Researcher: The target is a DUF4180 domain-containing protein from Streptomyces.

Target sequence: MTADAVLPLHGVPALVCAPGGPPLAGRRGALDLIGRAMAGGAGLVVVPVDRLGEDFFSLRTGVAAGIAGTFADQGVRLAIVGDVSPRLAASTSLRDFVEAADHEGRIVCAGSFPTLAARLTPLP

Starting binder: SFRALRRQAERVMEVMFSDFDLDDPEVREAQAEAMRKADEMIERARRRGEENEETILEIMLLFLDALWEALRRAREIERRRQ

Folding the sequences together gives this model.
């Protein structure tokens, strides 16, 4: 069992997932995290890059799209925190996917928690 | 308050380290380093008279970054011991 915690991020309750937990590998893993988030009153799940497998970063597998779709269907936002730059540099299609999902508010990618928080709550 | 912030940071740290062997001094040091960074940021903010919601949030976010790095280090320590 992962040692994940629900806490507010800039007033938004979030399930913050510890590094080293089970990989987020598909719909089942997404539903598990979403269920735990909703049970704790969180509409946001924050996943470290460490918990994303190679299949997520290979769009041909459909894993990233399936995970994004599962989160969208459940009305829970997904944030990915960590250094994804090497993956984005290596794949134009992944970059396009992430940019589109970010634009639509489905997935937020950030290199750090302060950057994530800034993207969740625009400045007044 | 800074006191409430510190209690919350400590609780999150205890939850996320719950699967690690805290009898291992290297794992304990990784955990202590994360808390030390939080305490340093709180002390600096206190000296500057910046006890407000914006500063408290910023410290928690920076602590979470440090906590994740500490957890990665603790995991590496335990992997090497196997």
């Amino acid at each position: 069992m992962t040692a994940d915690a629900v806490l507010p991020l800039h007033g938004v309750p979030a399930l913050v997932c510890a590094p080293g937990g089970p990989p987020l590998a598909g719909r089942r893993g997404a539903l598990d995290l979403i269920g735990r988030a909703m049970a704790g009153g969180a509409g946001l799940v924050v996943v470290p890059v460490d918990r994303l497998g190679e299949d997520f970063f290979s769009l041909r597998t459909g894993v990233a799209a399936g995970i994004a779709g599962t989160f969208a269907d459940q009305g829970v936002r997904l944030a990915i925190v960590g250094d994804v730059s090497p993956r984005l540099a290596a794949s134009t299609s992944l970059r396009d996917f992430v940019e589109a999902a970010d634009h639509e508010g489905r997935i937020v990618c950030a290199g750090s928690f302060p950057t994530l928080a800034a993207r969740l709550t625009p400045l007044p | 308050s800074f006191r409430a912030l510190r209690r919350q940071a400590e609780r999150v740290m205890e939850v996320m380290f719950s699967d690690f062997d805290l009898d291992d001094p290297e794992v304990r040091e990784a955990q202590a380093e994360a808390m030390r960074k939080a305490d340093e940021m709180i002390e600096r903010a206190r000296r500057r008279g910046e006890e407000n919601e914006e500063t408290i949030l910023e410290i928690m976010l920076l602590f979470l970054d440090a906590l994740w790095e500490a957890l990665r280090r603790a995991r590496e320590i335990e992997r090497r011991r196997q």

Modeller: All structures and outcomes here come from computational prediction, and real binding may differ.

Researcher: The first step is L61H/L64I/L71W, in the binder's third helix. Leu61 rests on the target's Phe113, Pro114 and Ala117, Leu64 on its Leu7 and Phe113, and Leu71 on its Pro19. Is the binder predicted to attach better?

Modeller: No, far less well, so the starting design remains the baseline. His61 hydrogen-bonds to the target's Pro8 backbone but leaves Pro114, and Trp71 reaches its Gly20 and Asp50. The binder shifts, pulling its Met16 and Leu57 off the target. The new shapes may fit this largely nonpolar surface poorly.

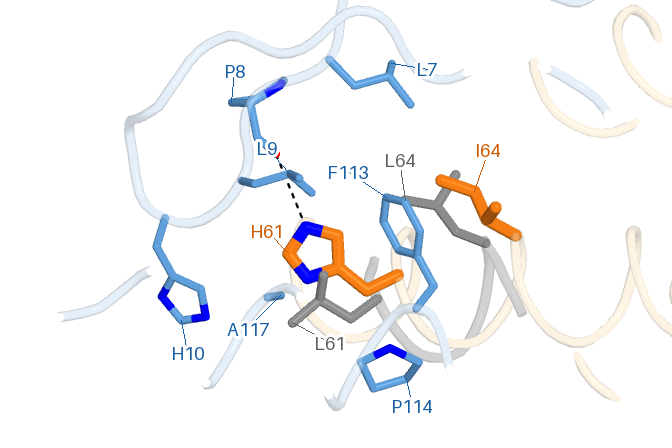
L61H and L64I near the target's Leu7, Pro8 and Phe113, with old side chains gray, new ones orange and target residues blue. Here and below, any dashes link polar atoms that lie close in one sampled model; only those that persist from model to model count as bonds in the text.

Researcher: V15Q changes a first-helix valine that touches the target's Ala3. I need something at least as good as the baseline. Does it clear that bar?

Modeller: Yes, it is predicted to surpass it, and becomes the baseline. Gln15 keeps Ala3, adds the target's Ala5 and hydrogen-bonds to its Asp4 backbone. The longer, polar side chain probably helps by reaching backbone groups that valine cannot pair with.

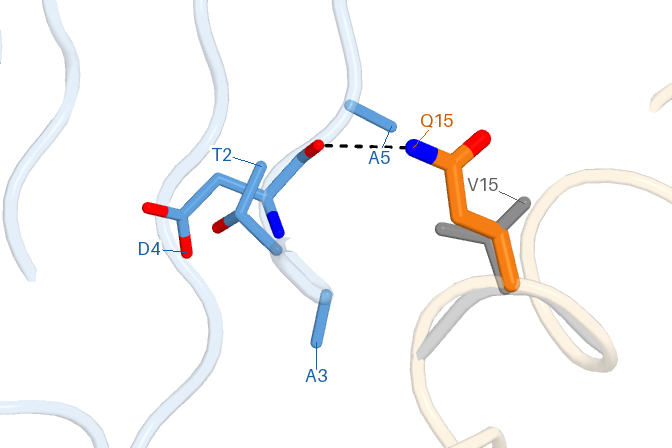
V15Q beside the target's Ala3, Asp4 and Ala5.

Researcher: Next is L62K/D65P/R72L, in the third helix. Leu62 touches the target's Pro114, Asp65 meets its Ser112 and hydrogen-bonds to its Phe113 backbone, and Arg72 forms a salt bridge with its Asp50. Does predicted affinity rise or fall?

Modeller: It falls steeply, and no reliable bound arrangement emerges. Proline cannot make aspartate's hydrogen bond and tends to distort helices, which is a plausible cause, though the replacements are not separated.

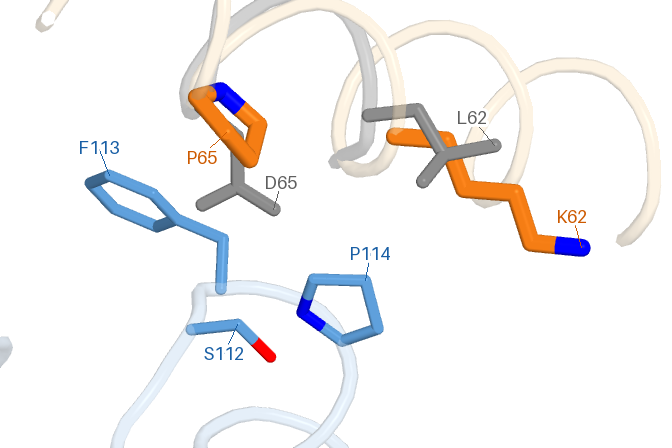
D65P and L62K, overlaid on the earlier design's pose, near the target's Ser112, Phe113 and Pro114.

Researcher: In M16I/L62D/L71A, first-helix Met16 lies against the target's Val16 and Ala18, while Leu62 and Leu71 cover its Pro114 and Pro19. Where does this land relative to the baseline?

Modeller: Far below it in the prediction, with no dependable placement on the target. Shortening or charging several nonpolar side chains together may remove too much packing.

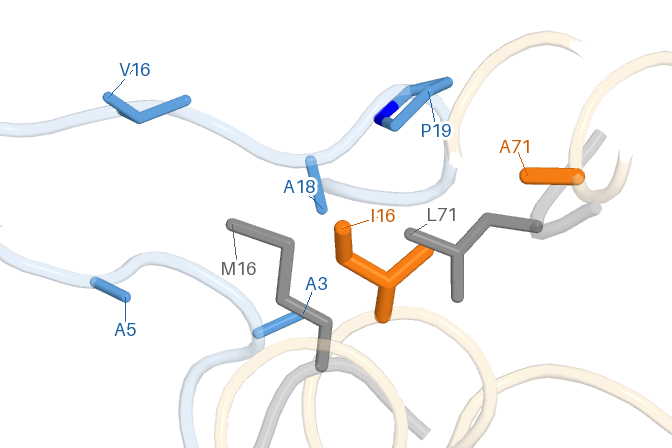
M16I and L71A with the target's Val16, Ala18 and Pro19.

Researcher: Q15F/W68Y/R72K alters Gln15 with its backbone bond, Arg72 with its salt bridge, and third-helix Trp68, which sits among the target's Val16, Pro19, Pro48, Val81 and Phe113. Does it cost any binding?

Modeller: Yes, predicted binding drops. Lys72 keeps the salt bridge, and Tyr68 leaves Val81 but hydrogen-bonds to the target's Cys17 backbone. Phe15 still lies along the target but cannot bond to its Asp4 backbone, which may contribute to the loss.

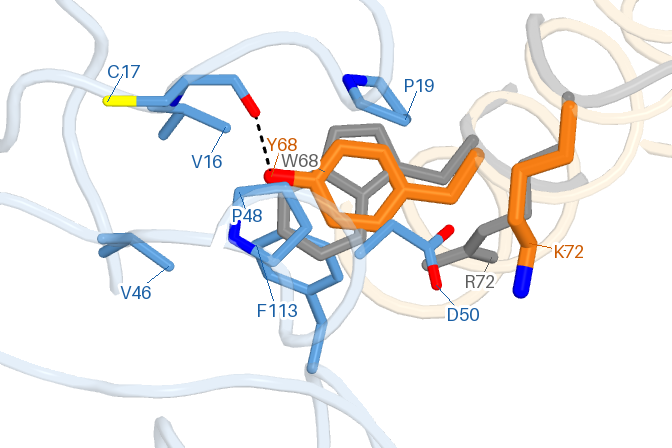
W68Y and R72K near the target's Cys17, Pro19, Asp50 and Phe113.

Researcher: A9M/W68Y pairs that same tryptophan replacement with one at first-helix Ala9, which has no steady target contact. Does the target get a stronger partner?

Modeller: Yes, a stronger one is predicted, and both replacements enter the baseline. Tyr68 keeps the tryptophan's nonpolar neighbours and adds the bond to the target's Cys17 backbone. Met9 makes no steady contact. The tyrosine's fit may help, but an indirect effect of methionine cannot be excluded.

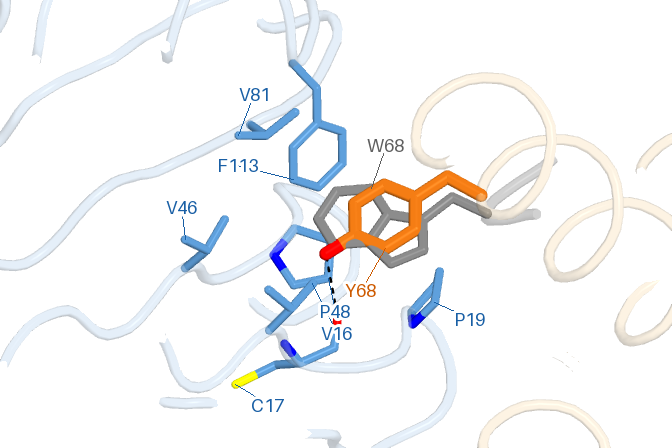
W68Y among the target's Val16, Cys17, Pro19, Pro48, Val81 and Phe113.

Researcher: For L62E/R75L, Leu62 touches the target's Pro114, and Arg75, late in the third helix, lies over its Pro19 and Gly20. Does the modelled binder attach better?

Modeller: No, about as before, so the baseline stays. Glu62 only grazes Pro114, while Leu75 covers the same residues as arginine. Both positions seem tolerant, unless opposing effects cancel.

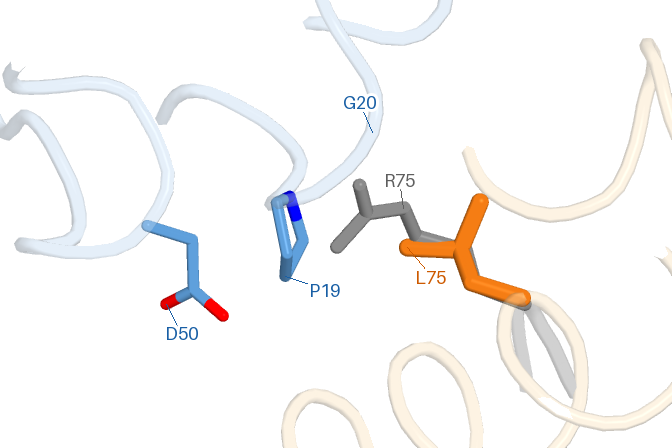
R75L beside the target's Pro19, Gly20 and Asp50.

Researcher: D19P/L57E/R75L combines that arginine replacement with two others. The binder's loop residue Asp19 brushes the target's Met1, and third-helix Leu57 touches its His10. Does this at least match the baseline?

Modeller: Yes, and the prediction puts it ahead, so all three are carried forward. The binder's new Pro19 settles against the target's Ala3, while Glu57 and Leu75 keep their predecessors' contacts. Proline may stiffen the loop, and glutamate may suit the polar histidine, but neither is tested alone.

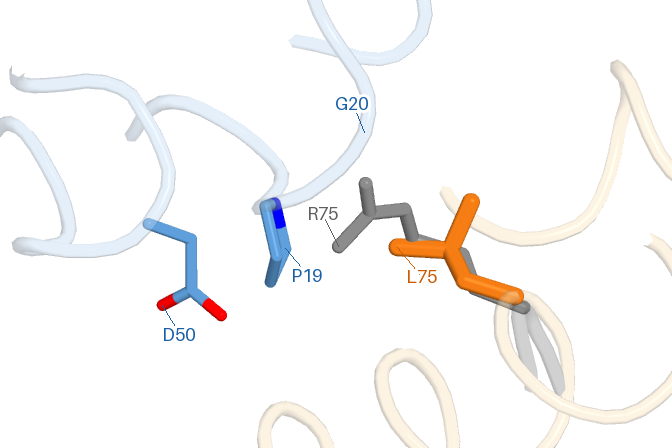
R75L near the target's Pro19, Gly20 and Asp50.

Researcher: L75V shortens the side chain over the target's Pro19 and Gly20. Is affinity gained or lost?

Modeller: Neither; predicted affinity is conserved, and Leu75 stays. Valine hardly reaches either residue, suggesting that this contact contributes little.

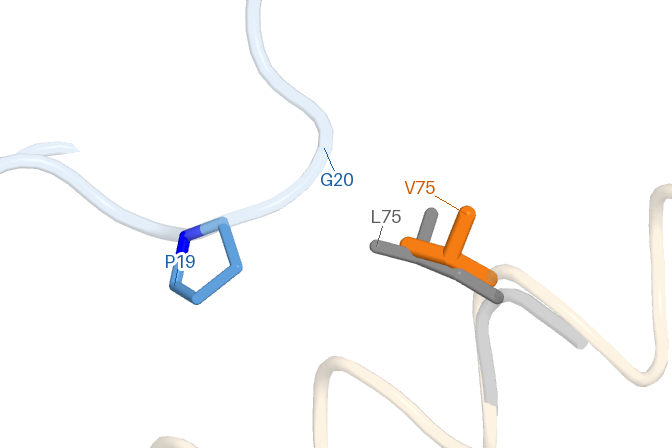
L75V beside the target's Pro19 and Gly20.

Researcher: Consider R11Q/Y68K/L71R. First-helix Arg11 has no steady contact, Tyr68 fills the hollow between the target's Val16, Pro48 and Phe113, and Leu71 touches its Pro19. Where does this variant land?

Modeller: It is predicted far below the baseline, and the binder finds no convincing position. A likely reason is that it exchanges a ring and a leucine for positive charges against a nonpolar patch.

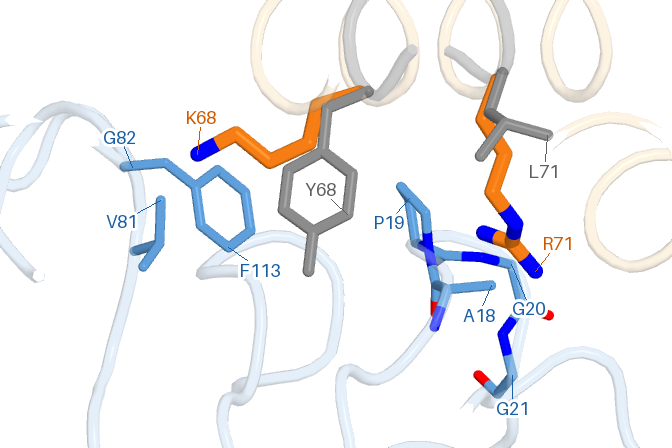
Y68K and L71R, overlaid on the earlier design's pose, near the target's Pro19, Val81 and Phe113.

Researcher: M16S/L64F replaces Met16, on the target's Val16 and Ala18, and Leu64, on its Leu7 and Phe113. Is there a cost in binding?

Modeller: Yes, a large predicted loss. Phe64 keeps the same partners, but Ser16 loses both of methionine's, and the binder's Gln15 lets go of the target's Ala3 and Asp4. Serine is probably too small and polar to hold the first helix there, though the bulkier Phe64 could also interfere.

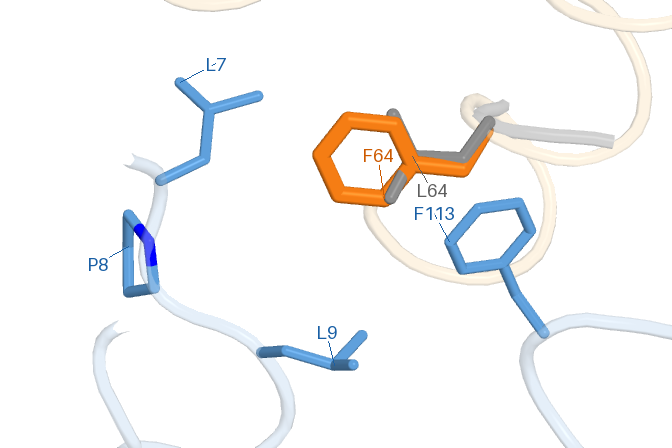
L64F near the target's Leu7, Pro8, Leu9 and Phe113.

Researcher: Y68F removes only the hydroxyl that bonds to the target's Cys17 backbone. Does that make a stronger partner?

Modeller: No, an equivalent one by prediction, and Tyr68 stays. Phe68 loses that bond and the target's Val81, but still meets its Val16, Pro19, Pro48 and Phe113. The aromatic ring therefore seems to matter more than the hydroxyl.

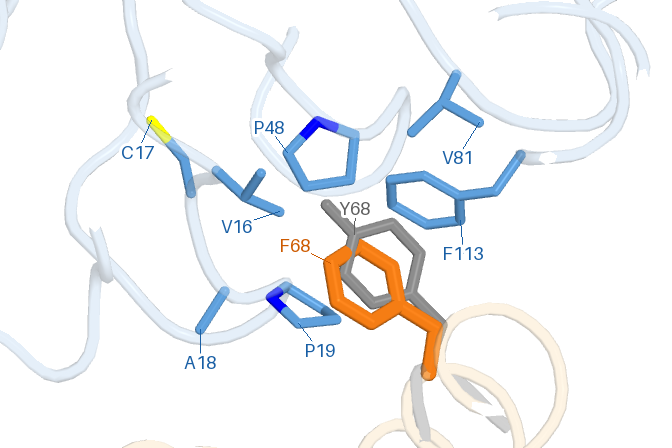
Y68F among the target's Val16, Cys17, Pro19, Pro48 and Phe113.

Researcher: In Q8L/D65V/Y68I, first-helix Gln8 skims the target's Leu7 and Pro8, Asp65 bonds to its Phe113 backbone, and Tyr68 occupies the hollow. Does the binder attach better?

Modeller: No, it is expected to attach much less well. Leu8 has no steady contact, Val65 loses the hydrogen bond, and Ile68 retains only the target's Pro19 and Phe113. Being nonpolar is apparently not enough: isoleucine probably underfills the hollow, and the missing bond may add to the damage.

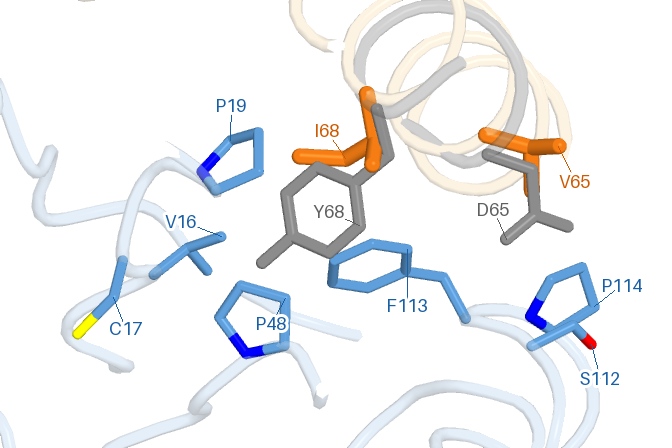
Y68I and D65V near the target's Val16, Pro19, Ser112 and Phe113.

Researcher: M16F puts a ring where methionine meets the target's Val16 and Ala18. Is it at least as good as the baseline?

Modeller: No, it falls short in the prediction. Phe16 keeps both partners and also touches the target's Asp4 and Ala5, so the contacts do not explain the decline. Perhaps flexible methionine fits more comfortably than a rigid ring.

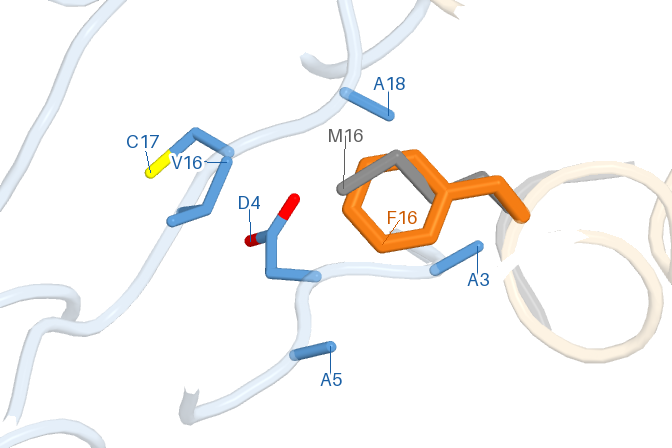
M16F beside the target's Asp4, Ala5, Val16 and Ala18.

Researcher: Take R11A/V12I/D65P. Arg11 has no steady partner, its neighbour Val12 lightly touches the target's Ala5 and Leu7, and Asp65 holds its Ser112 and Phe113. Does affinity go up or down?

Modeller: Predicted affinity goes down. Ile12 rests on Leu7, but Pro65 loses Ser112 and the backbone bond, and the binder's Tyr68 slips off the target's Val16 and Val81. Proline may disturb the helix just a turn before that ring.

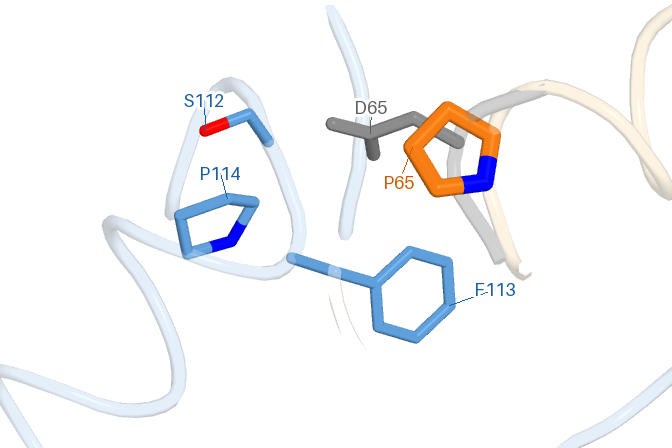
D65P beside the target's Ser112, Phe113 and Pro114.

Researcher: P19K/R72A replaces the binder's loop proline, which touches the target's Ala3, and Arg72, which pairs with its Asp50. How does it compare with the baseline?

Modeller: The prediction is on par, and the baseline stays. Lys19 just brushes the target's Met1, and Ala72 has no steady contact. Neither the proline nor the salt bridge appears essential; water often weakens such charge pairs at an interface's edge.

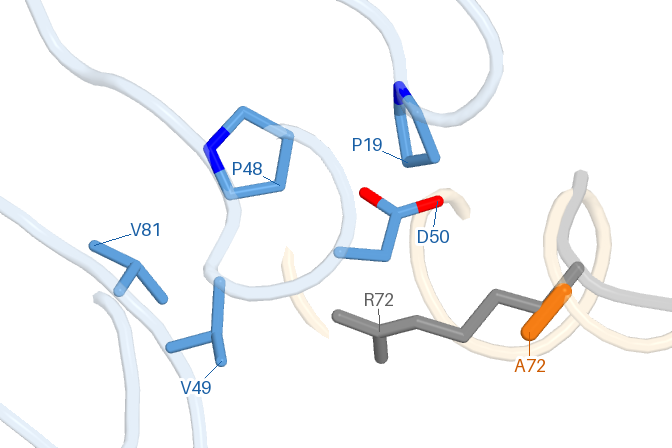
R72A near the target's Pro19, Pro48 and Asp50.

Researcher: In Q15M/L61Y/D65F, Gln15 bonds to the target's Thr2 and Asp4 backbone, Leu61 sits against its His10, Phe113, Pro114 and Ala117, and Asp65 bonds to its Phe113 backbone. Do we lose any binding?

Modeller: Yes, predicted binding drops sharply, with no trustworthy complex. The variant gives up backbone bonds at separate sites and may crowd the target's helix around Phe113 with bulky rings.

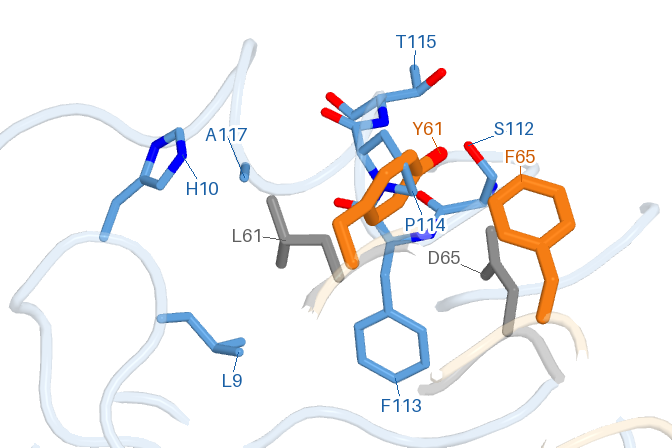
L61Y and D65F, overlaid on the earlier design's pose, near the target's His10, Phe113 and Pro114.

Researcher: E57R reverses the charge next to the target's His10. Does the target get a stronger partner?

Modeller: No, the predicted partner is equivalent, and Glu57 stays. Arg57 touches His10 too, so the sign of the charge seems unimportant here.

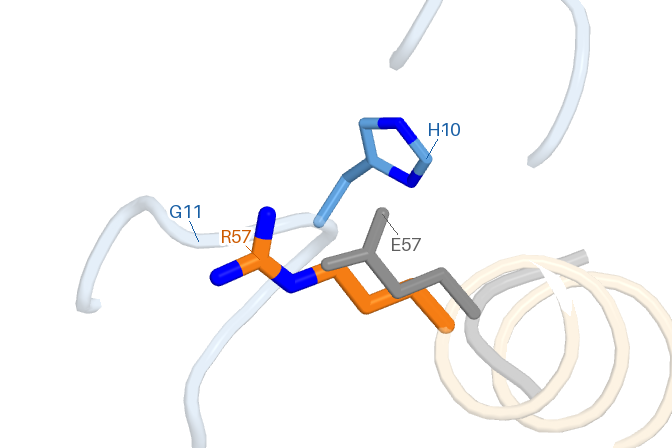
E57R beside the target's His10 and Gly11.

Researcher: Which design is best overall?

Modeller: The one carrying A9M/V15Q/D19P/L57E/W68Y/R75L. It is predicted to bind far better than the start, with a confidently modelled interface.

Final sequence: SFRALRRQMERVMEQMFSPFDLDDPEVREAQAEAMRKADEMIERARRRGEENEETIEEIMLLFLDALYEALRRALEIERRRQ

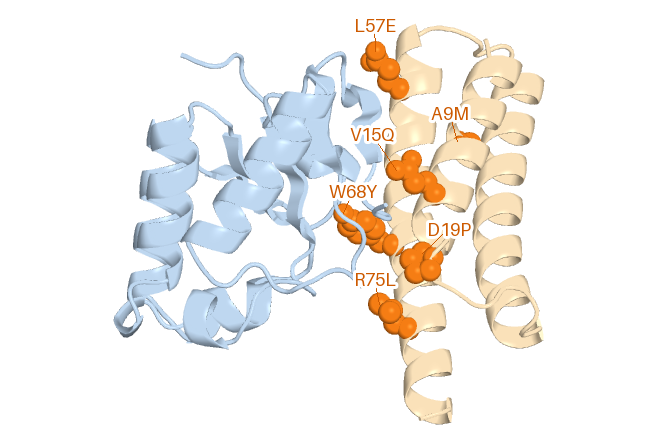
The whole final complex, with the target pale blue, the binder pale orange and side chains that differ from the start as orange spheres.

Researcher: What does this target want from a binder?

Modeller: The predictions favor an aromatic ring at binder position 68, tyrosine or phenylalanine, in the hollow lined by the target's Val16, Pro19, Pro48 and Phe113. Around it they favor leucines at 61, 64 and 71, and Asp65 bonding to the target's Phe113 backbone, although those positions were only changed in combinations. On the first helix, they favor Gln15 for bonding to the backbone near the target's N-terminus, and flexible, nonpolar Met16 against its Val16 and Ala18.

Binder positions 19, 57, 62, 72 and 75 look more forgiving. The predictions argue against charged or smaller non-aromatic residues at 68, proline or nonpolar residues at 65, rings at 61, and either serine or phenylalanine at 16. Touching more of the target is not enough: the favored side chains match its nonpolar surface in shape and pair with its exposed backbone.